# Tuning a nanobody against Giardia peptidylprolyl isomerase

The target is a peptidylprolyl isomerase from Giardia: MSLALYKHILRHGDRRTYPQKGSSVLVHYTAAFKNGKVFDSTRFTNKPISFKVGINQTIRAWDIAIPTMSEGEHAILQVPAEFGYGPRGLFEIVPPNTDLIYDIHLVKVLH

The starting nanobody, numbered sequentially rather than by an antibody scheme: EVQLVESGGGLVQPGGSLRLSCAASGFTDSIRVMGWFRQAPGQEREFVALIRFIGDSTDYSDSAKGRFTISRDNAKNTVYLQMNSLKPEDTGVYFCAASNFLAYRLDESAFDYWGQGTQVTVSS

Backbone model:
């Protein structure tokens, strides 16, 4: 049985600037399996990604967790499969029903 | 930003083939997924195929499976859609799309960047 979605803050952000639904954000992250093997990271190109929060553009875990992060926050996110890539997975990248771990840095909330 | 430019559309007979290309330019280092959607007149835009830039992970719509192949050229930030055994139902404007997120959803909402489209017409 998978654990619940859980966020552990490594470094607080400003605790003032939080993304709203539909806000664009700039994020650095590293995505790994529970055994520590990395399968995706913004560090491959050393460039953060931008995307819109809370509009189903990402996995469910991010739409839930990132709005709770303030600008500058750095956190570890434990993601049960149902909040990640689910029973389908991603062919040849993420197996079905696989729990994930994300290292997330909310670099900037964009206007 | 990312700019996407499609090419390779045209008129083809039923049973024929076309190869569409989509070249990405601008801030492309963050792209995780590129794909193709199509829109026939009076219809909603529908998913055709995508390829993820990590590994060779691909997904196809039911109508594309077995007839269309998506591939990419790492050196050129270019994605191709090889379309074989074309049918009149494949007629429409084909749009290239891209996302910075390693997407699992196969709909428009997963994609931030869009090309202008290229016309594909399958007719006698």
């Amino acid at each position: 049985m998978s654990l619940a979605l859980y966020k552990h803050i490594l470094r607080h952000g400003d605790r003032r600037t939080y993304p709203q639904k539909g806000s664009s954000v700039l994020v650095h992250y590293t995505a790994a399996f529970k055994n520590g093997k990395v399968f995706d990271s913004t560090r491959f190109t050393n460039k953060p990604i931008s995307f819109k929060v809370g509009i189903n553009q990402t996995i469910r875990a991010w739409d839930i967790a990132i709005p709770t992060m303030s600008e500058g926050e750095h956190a570890i996110l434990q993601v049960p499969a149902e909040f990640g890539y689910g029973p389908r997975g991603l062919f040849e990248i993420v197996p079905p029903n696989t729990d994930l771990i994300y290292d997330i840095h909310l670099v900037k909330v964009l206007h | 930003e990312v700019q996407l430019v499609e090419s390779g559309g045209g008129l083809v007979q039923p049973g024929g083939s076309l190869r569409l290309s989509c070249a990405a330019s601008g801030f492309t280092d963050s792209i995780r997924v590129m794909g193709w959607f199509r829109q026939a007149p009076g219809q909603e835009r529908e998913f055709v195929a995508l390829i993820r830039f990590i590994g060779d992970s691909t997904d196809y719509s039911d109508s594309a499976k077995g007839r269309f192949t998506i591939s990419r050229d790492n050196a050129k930030n270019t994605v191709y859609l090889q379309m074989n055994s074309l049918k009149p139902e494949d007629t429409g404007v084909y749009f290239c799309a891209a996302s910075n997120f390693l997407a699992y959803r196969l709909d428009e909402s997963a994609f931030d960047y869009w090309g202008q489209g290229t016309q594909v017409t399958v007719s006698s």

All structures here are computer models, and every effect on binding is predicted from them, not measured.

## CDR1 and the base of CDR3

Round 1 makes p.Phe27Leu in CDR1, which is predicted to be neutral. The binder's Phe27 lies against the target's Lys47, whereas leucine finds no lasting contact. Elsewhere, binder Arg105 gains a hydrogen bond to the backbone of target Thr58. The ring's contact therefore seems either minor or easily compensated. The starting design remains the template, the best design so far and the one on which the next change is made.

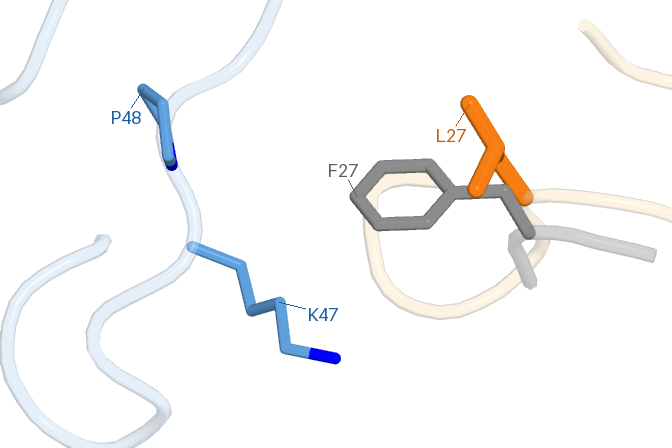
The p.Phe27Leu change beside target Lys47 and Pro48, with the old side chain in gray, the new one in orange and target residues in blue. Each close-up shows one of several predicted models, with close polar atoms joined by dashes; the text counts only contacts that most of the models share.

Round 2 combines p.Asp29Ile in CDR1 with p.Phe101Trp in CDR3, and predicted affinity falls sharply. In the template, binder Asp29 touches target Thr45 and forms a salt bridge with Lys47, while binder Phe101 sits against target Thr58, Ile59 and Trp62. The variant cannot be placed reliably, so its contacts are unknown. Isoleucine cannot keep the charge pair and tryptophan may be too bulky, but the two effects cannot be separated. Neither change is kept.

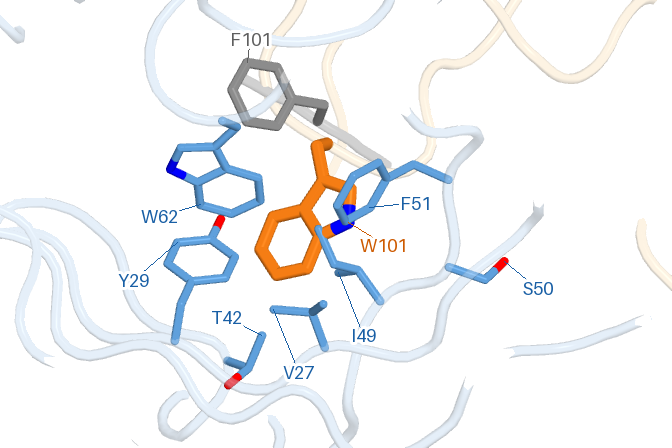
The p.Phe101Trp change, overlaid on the earlier design's pose, with target Val27, Tyr29, Thr42, Ile49, Ser50, Phe51 and Trp62.

In round 3, the CDR1 pair p.Phe27Arg and p.Arg32Gly is predicted to be strongly deleterious and is dropped. Binder Arg32 normally lies against target Asp40, makes a salt bridge with it and hydrogen-bonds to the Ser41 backbone. Glycine has no side chain to do that work, and arginine at 27 would bring a positive charge toward target Lys47. Either could hurt, though the model gives no trustworthy arrangement in which to check.

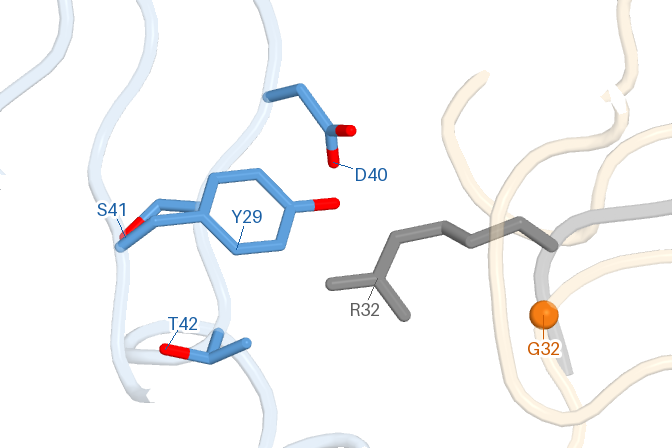
The p.Arg32Gly change with target Tyr29, Asp40, Ser41 and Thr42.

Round 4 tries p.Asn100Gln alone in CDR3, and predicted binding is weaker. Binder Asn100 rests on target Ile49 and hydrogen-bonds to the backbone of Ser50, both in a strand. Glutamine offers the same amide on a longer arm, which may fit less well in this version of the loop. That remains a guess, since the variant's position on the target is uncertain. The template stays as it is.

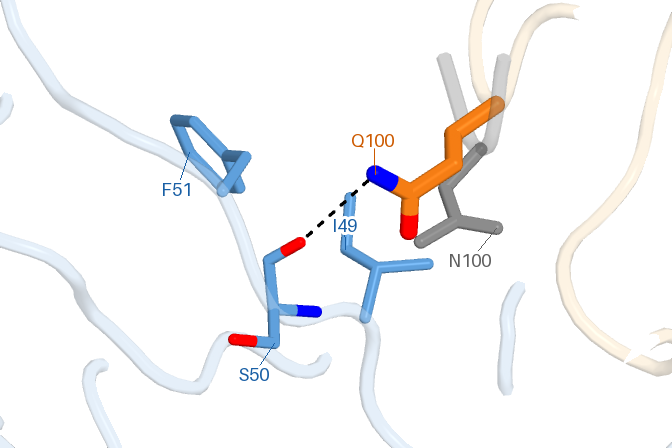
The p.Asn100Gln change beside target Ile49, Ser50 and Phe51.

Round 5 shrinks two CDR3 neighbors with p.Asn100Ser and p.Phe101Ala, a pair predicted to diminish binding greatly. No dependable complex emerges. Shortening both side chains plausibly loosens the loop's hold on the target's Ile49 strand and on the patch formed by Thr58, Ile59 and Trp62, with nothing added in return. Neither change can be blamed individually, and the pair is discarded.

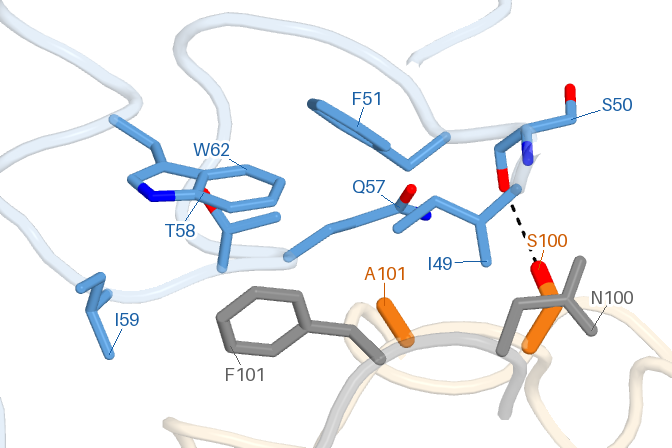
The p.Phe101Ala and p.Asn100Ser changes with target Ile49, Ser50, Phe51, Gln57, Thr58, Ile59 and Trp62.

## CDR3 and the target loop around Gln57

Round 6 introduces p.Asp112Ala late in CDR3, and predicted affinity rises. Binder Asp112 hydrogen-bonds to target Gln57, while alanine only grazes it, so the contacts alone do not explain the gain. One possibility is that stripping water from a carboxylate at the interface costs more than its hydrogen bond repays. Ala112 enters the template.

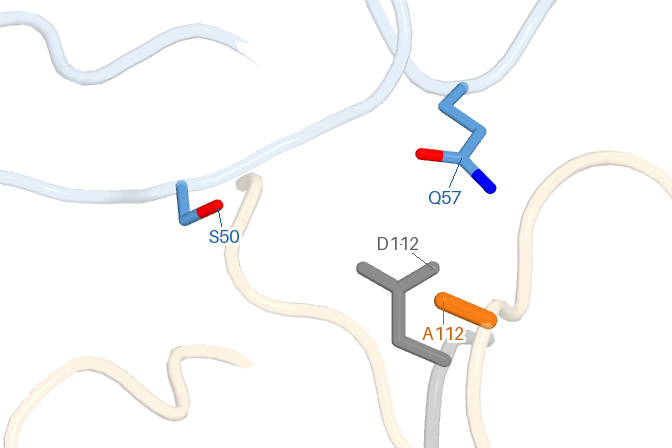
The p.Asp112Ala change near target Ser50 and Gln57.

In round 7, p.Phe101Leu is predicted to be deleterious. Leucine keeps the ring's contacts with target Thr58 and Trp62, loses Ile59 and picks up Ile49, Phe51 and Gln57. Binder Tyr104 gains contact with target Thr58, but binder Ser30 leaves target Ile49, and the backbone of binder Leu102 loses its hydrogen bond to target Tyr85. Leucine may settle in a way that pulls its neighbors out of line, so reaching more residues need not help. The template keeps Phe101.

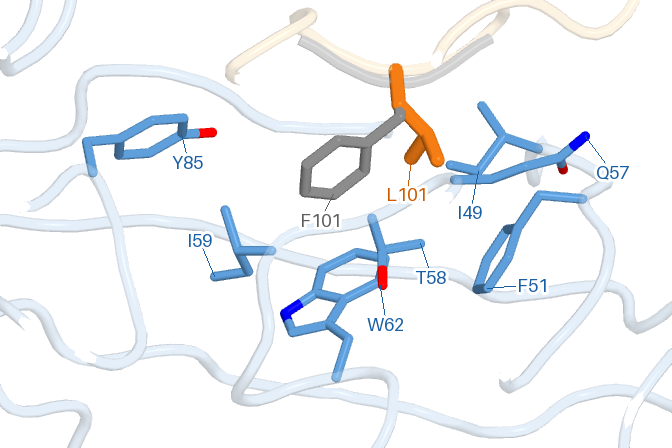
The p.Phe101Leu change among target Ile49, Phe51, Gln57, Thr58, Ile59, Trp62 and Tyr85.

Round 8 pairs p.Ser99Thr with p.Tyr104Leu in CDR3, and predicted binding is much weaker. Binder Ser99 hardly reaches target Gln57, whereas binder Tyr104 lies against target Ile59 and Tyr85. Leucine lacks tyrosine's reach and polar tip, and a branched threonine could disturb the base of the loop. With no reliable model of the bound variant, both explanations stay open. The template is unchanged.

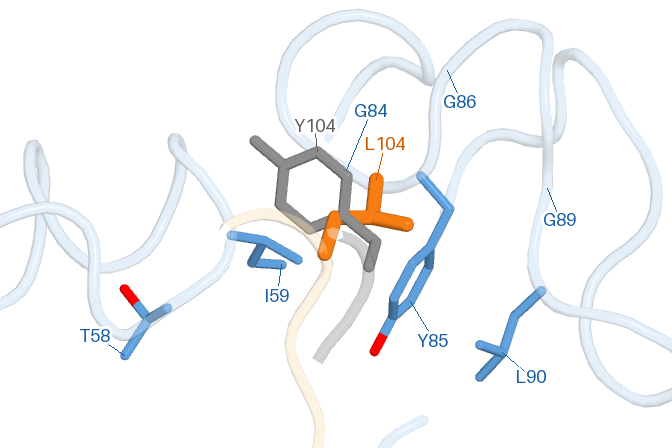
The p.Tyr104Leu change with target Thr58, Ile59, Gly84, Tyr85, Gly86, Gly89 and Leu90.

Round 9 makes p.Asn100Gln together with p.Arg105Tyr, and the pair is predicted to boost binding. Binder Gln100 keeps asparagine's contacts with target Ile49 and the Ser50 backbone, and binder Tyr105 rests on target Asn56 as arginine does. Binder Tyr104 gains contact with target Arg88, while the salt bridges from binder Asp29 to target Lys47 and from binder Asp59 to target Arg88 disappear.

Because glutamine alone lowers predicted affinity in round 4, it is tempting to credit the tyrosine, which removes a positive charge near target Arg60. However, the template has since acquired Ala112, and p.Arg105Tyr is not tested alone. Both changes are carried forward.

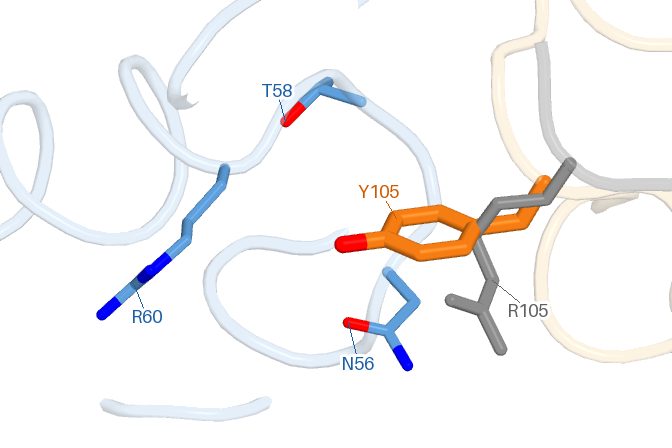
The p.Arg105Tyr change beside target Asn56, Thr58 and Arg60.

Round 10 replaces two CDR3 rings through p.Phe101Ala and p.Tyr104Lys, and predicted binding is stronger. Binder Ala101 gives up the packing against target Thr58, Ile59 and Trp62, merely brushing Ile49, Gln57 and Thr58. Binder Lys104 stays against target Tyr85, loses tyrosine's packing and backbone hydrogen bond with Arg88, and forms a backbone-to-backbone hydrogen bond with Thr58. Binder Asp59 regains its salt bridge to target Arg88, and the backbone of binder Ser109 bonds to target Gln57.

The loop appears to reseat itself, trading aromatic bulk for main-chain hydrogen bonds. The same alanine belongs to the unfavorable pair in round 5, so its value probably depends on its surroundings. Both changes join the template.

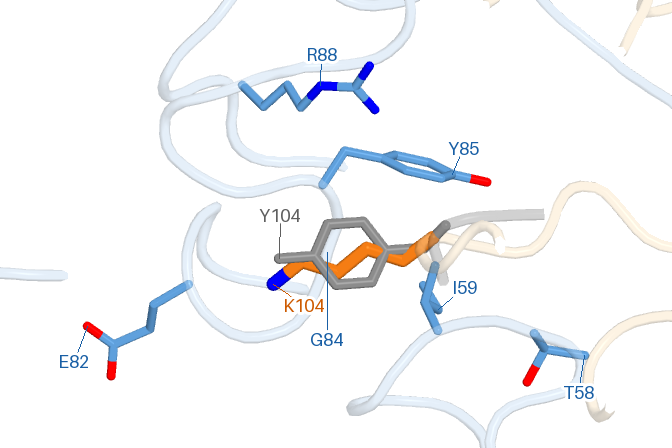
The p.Tyr104Lys change with target Thr58, Ile59, Glu82, Gly84, Tyr85 and Arg88.

In round 11, p.Ala103Thr is predicted to be beneficial. Binder Ala103, in the middle of CDR3, only skims target Asn56, Gln57, Thr58, Tyr85 and Leu90. Threonine makes a hydrogen bond to the Gln57 backbone. Its neighbors also draw closer: binder Ala101 now rests on target Thr58, and binder Leu102 on target Phe39 and Ile93. A short hydroxyl-bearing side chain seems to pin CDR3 to the target's loop, and Thr103 is kept.

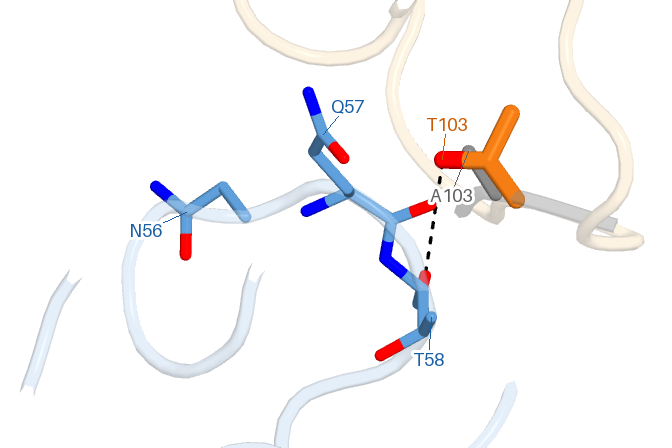
The p.Ala103Thr change beside target Asn56, Gln57 and Thr58.

## Around target Lys47 and Asn56

Round 12 makes p.Ser30Arg in CDR1, and predicted affinity is about the same. Binder Ser30 touches target Ile49 and hydrogen-bonds to the Pro48 backbone. Arginine keeps that bond and lies along Lys47 and Pro48, which puts two positive charges close together. Binder Asp29 and Gln100 gain packing on target Lys47 and Ser50, respectively, while binder Ala101 and Leu102 lose theirs on target Thr58 and Ile93. The gains and costs appear to cancel, and the template retains serine.

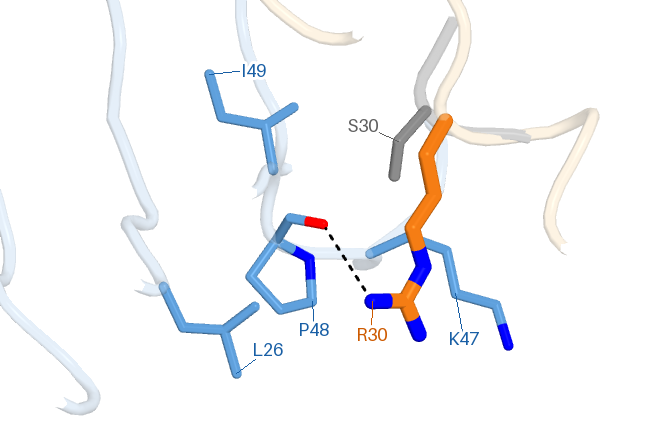
The p.Ser30Arg change with target Leu26, Lys47, Pro48 and Ile49.

With p.Lys104Asn and p.Tyr105Glu in round 13, predicted affinity falls steeply. In the current template, binder Tyr105 hydrogen-bonds to target Asn56 and covers Asn56, Thr58 and Ile59, but glutamate scarcely reaches Asn56. Binder Asn104 keeps contact with target Tyr85, adds Leu90 and bonds to the backbone of Gly89 instead of Thr58. Binder Thr103 and Ser109 lose their bonds to target Gln57, and binder Ala101 leaves target Thr58. CDR3 seems to peel away from this target loop, and the pair is rejected.

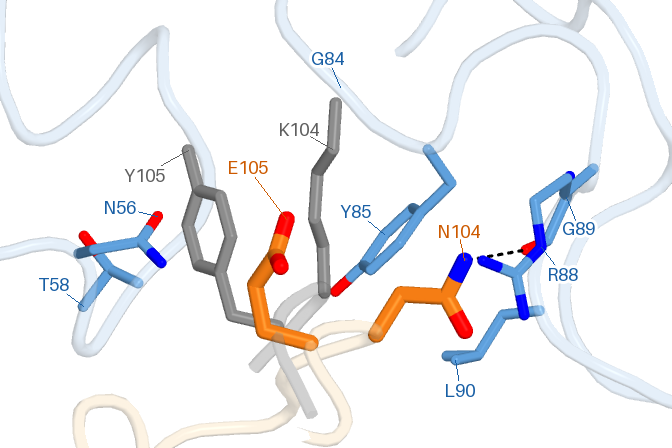
The p.Lys104Asn and p.Tyr105Glu changes with target Asn56, Thr58, Gly84, Tyr85, Arg88, Gly89 and Leu90.

Round 14 combines p.Asp59Glu in CDR2 with p.Tyr105Gln in CDR3, which is predicted to be highly deleterious. Binder Glu59 preserves the salt bridge to target Arg88. Binder Gln105 touches only target Asn56, without tyrosine's hydrogen bond or its reach to Thr58 and Ile59. Binder Ala101, Thr103 and Lys104 also lose their links to target Gln57 and Thr58. The resemblance to round 13 suggests that the tyrosine ring supports this whole stretch, although neither round isolates it. The template stands.

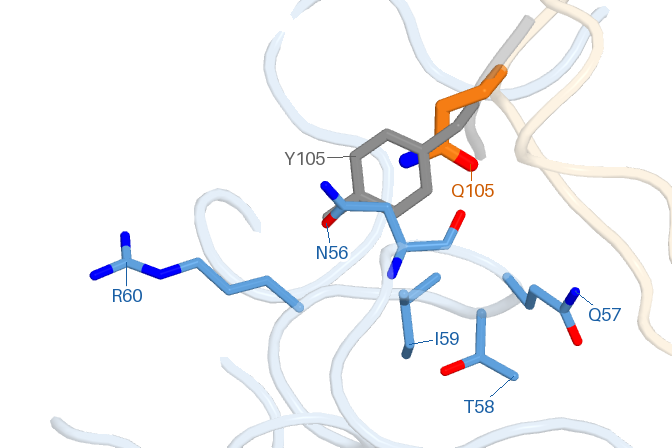
The p.Tyr105Gln change beside target Asn56, Gln57, Thr58, Ile59 and Arg60.

In round 15, p.Ser109Gly in CDR3 leaves predicted binding essentially unchanged. Binder residue 109 bonds to target Gln57 through its backbone, which glycine can do too, so the serine side chain looks dispensable. Nearby, contact with target Ile59 passes from binder Tyr105 to Lys104, and binder Leu102 loses touch with target Ile93. Serine stays in the template.

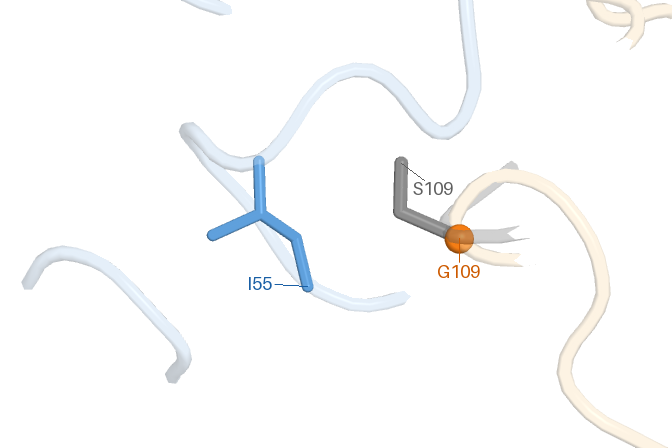
The p.Ser109Gly change near target Ile55.

## The surface around target Leu90 and Ile93

Round 16 tests p.Leu102Tyr in CDR3, and it is predicted to diminish binding. Binder Leu102 fits against a hydrophobic cluster of target Phe39, Leu90 and Ile93, with its backbone bonded to Tyr85. Tyrosine keeps that bond and the Leu90 contact but exchanges Phe39 and Ile93 for Asp40. In CDR2, binder Ile54 loses contact with target Asp40, and binder Ser57 with target Ile93. The larger, more polar ring probably suits the cluster poorly and crowds CDR2, so leucine remains.

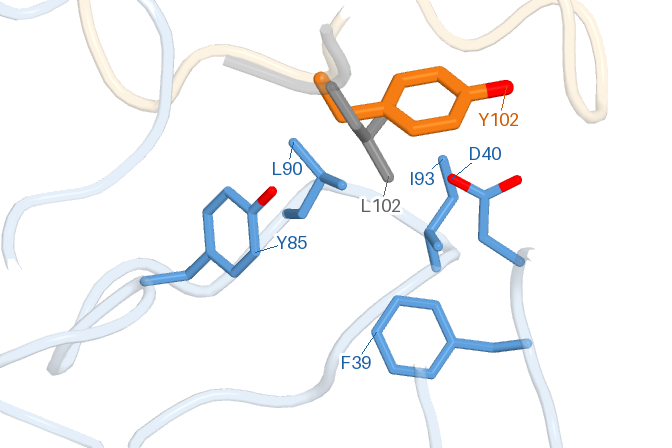
The p.Leu102Tyr change among target Phe39, Asp40, Tyr85, Leu90 and Ile93.

Round 17 brings p.Ser57Trp to CDR2, and predicted binding is far weaker. Binder Ser57 hydrogen-bonds to the backbone of target Phe91 and touches Ile93. Tryptophan spreads across Phe91, Glu92 and Ile93 but forfeits the bond, and binder Tyr105 loses contact with target Ile59. This spot seems to favor a small hydroxyl that can approach the main chain over a broad ring. The change is not kept.

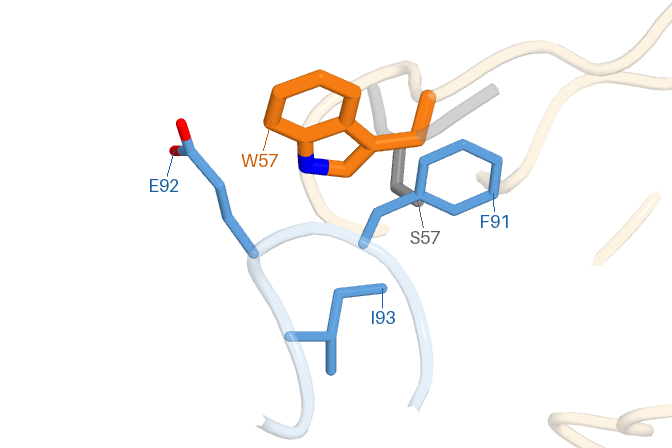
The p.Ser57Trp change beside target Phe91, Glu92 and Ile93.

## Beside target Ile49 and Gln57

Round 18 joins p.Ser30Arg in CDR1 with p.Gln100Ser in CDR3, and predicted affinity falls a long way. Binder Arg30 now only grazes target Lys47, Pro48 and Ile49, without serine's bond to the Pro48 backbone. Binder Ser100 still touches target Ile49 and bonds to the Ser50 backbone, while binder Leu102 loses target Ile93. Since p.Ser30Arg alone is predicted to be neutral on this template, the loss points to Ser100 or to the combination. The contacts at position 100 do not explain it. Neither change is adopted.

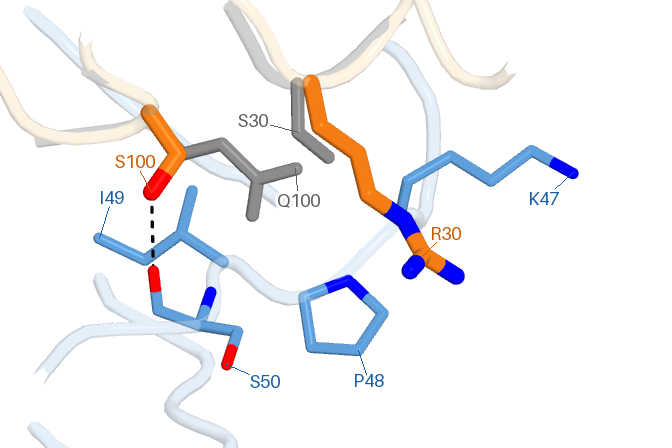
The p.Gln100Ser and p.Ser30Arg changes with target Lys47, Pro48, Ile49 and Ser50.

In round 19, p.Ala112Gly in CDR3 is predicted to be neutral, and the template keeps alanine. Both residues make only glancing contact with target Gln57. This fits the idea that the gain in round 6 comes from removing aspartate, with little contribution from alanine's methyl group.

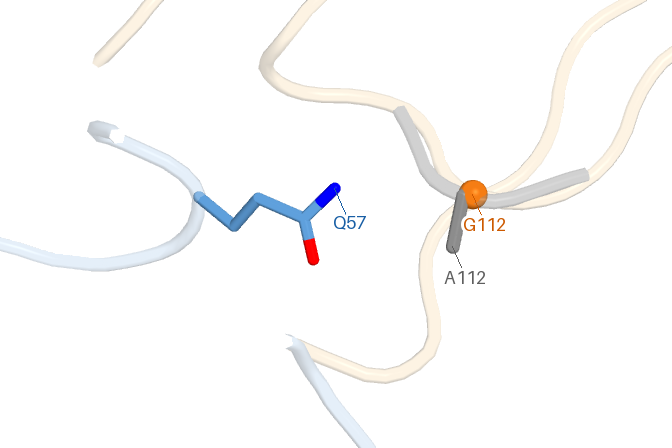
The p.Ala112Gly change near target Gln57.

## The whole interface

The best design overall carries p.Asn100Gln, p.Phe101Ala, p.Ala103Thr, p.Tyr104Lys, p.Arg105Tyr and p.Asp112Ala, all in CDR3. Its predicted binding is far stronger than that of the starting nanobody, and its interface is modelled with confidence.

Its sequence is: EVQLVESGGGLVQPGGSLRLSCAASGFTDSIRVMGWFRQAPGQEREFVALIRFIGDSTDYSDSAKGRFTISRDNAKNTVYLQMNSLKPEDTGVYFCAASQALTKYLDESAFAYWGQGTQVTVSS

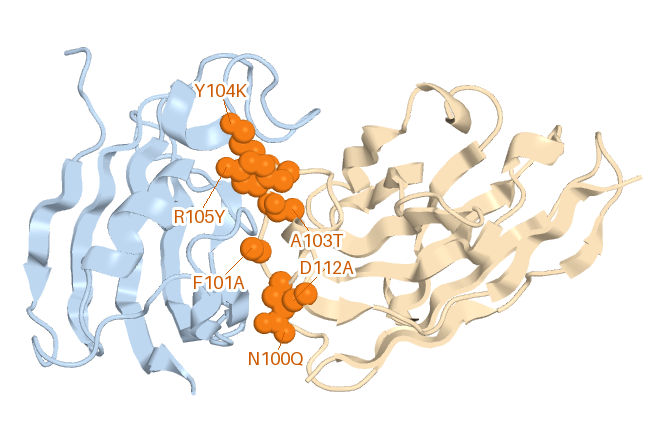
The whole final complex, with the target in pale blue, the binder in pale orange and side chains that differ from the start as orange spheres.

The predictions favor a CDR3 that lies closely along the target from Asn56 to Ile59, held largely by hydrogen bonds involving backbone atoms. On the binder, that means a small hydroxyl at 103, a tyrosine at 105 and a small uncharged residue at 112. Alanine at 101 and lysine at 104 are favored as a pair, and glutamine at 100 in the company of Tyr105. Position 109 works through its backbone and accepts serine or glycine.

On the neighboring surface, the models prefer leucine at binder position 102, against target Phe39, Leu90 and Ile93, and serine at binder position 57, against the target's Phe91 backbone. Binder Arg52 and Ile54 add packing there, though neither is varied. Binder Arg32 pairs with target Asp40 and binder Asp59 with target Arg88, and both charges look worth keeping, although neither is tested alone. Binder positions 27 and 30 each tolerate the single change tried.

The predictions argue against large rings at binder positions 57 and 102, and against the combinations that remove Arg32, replace Tyr105 with a flexible polar side chain or shorten position 100 to serine. Extra packing tends not to help when it costs a hydrogen bond involving the backbone, and any CDR3 change is best judged together with its neighbors.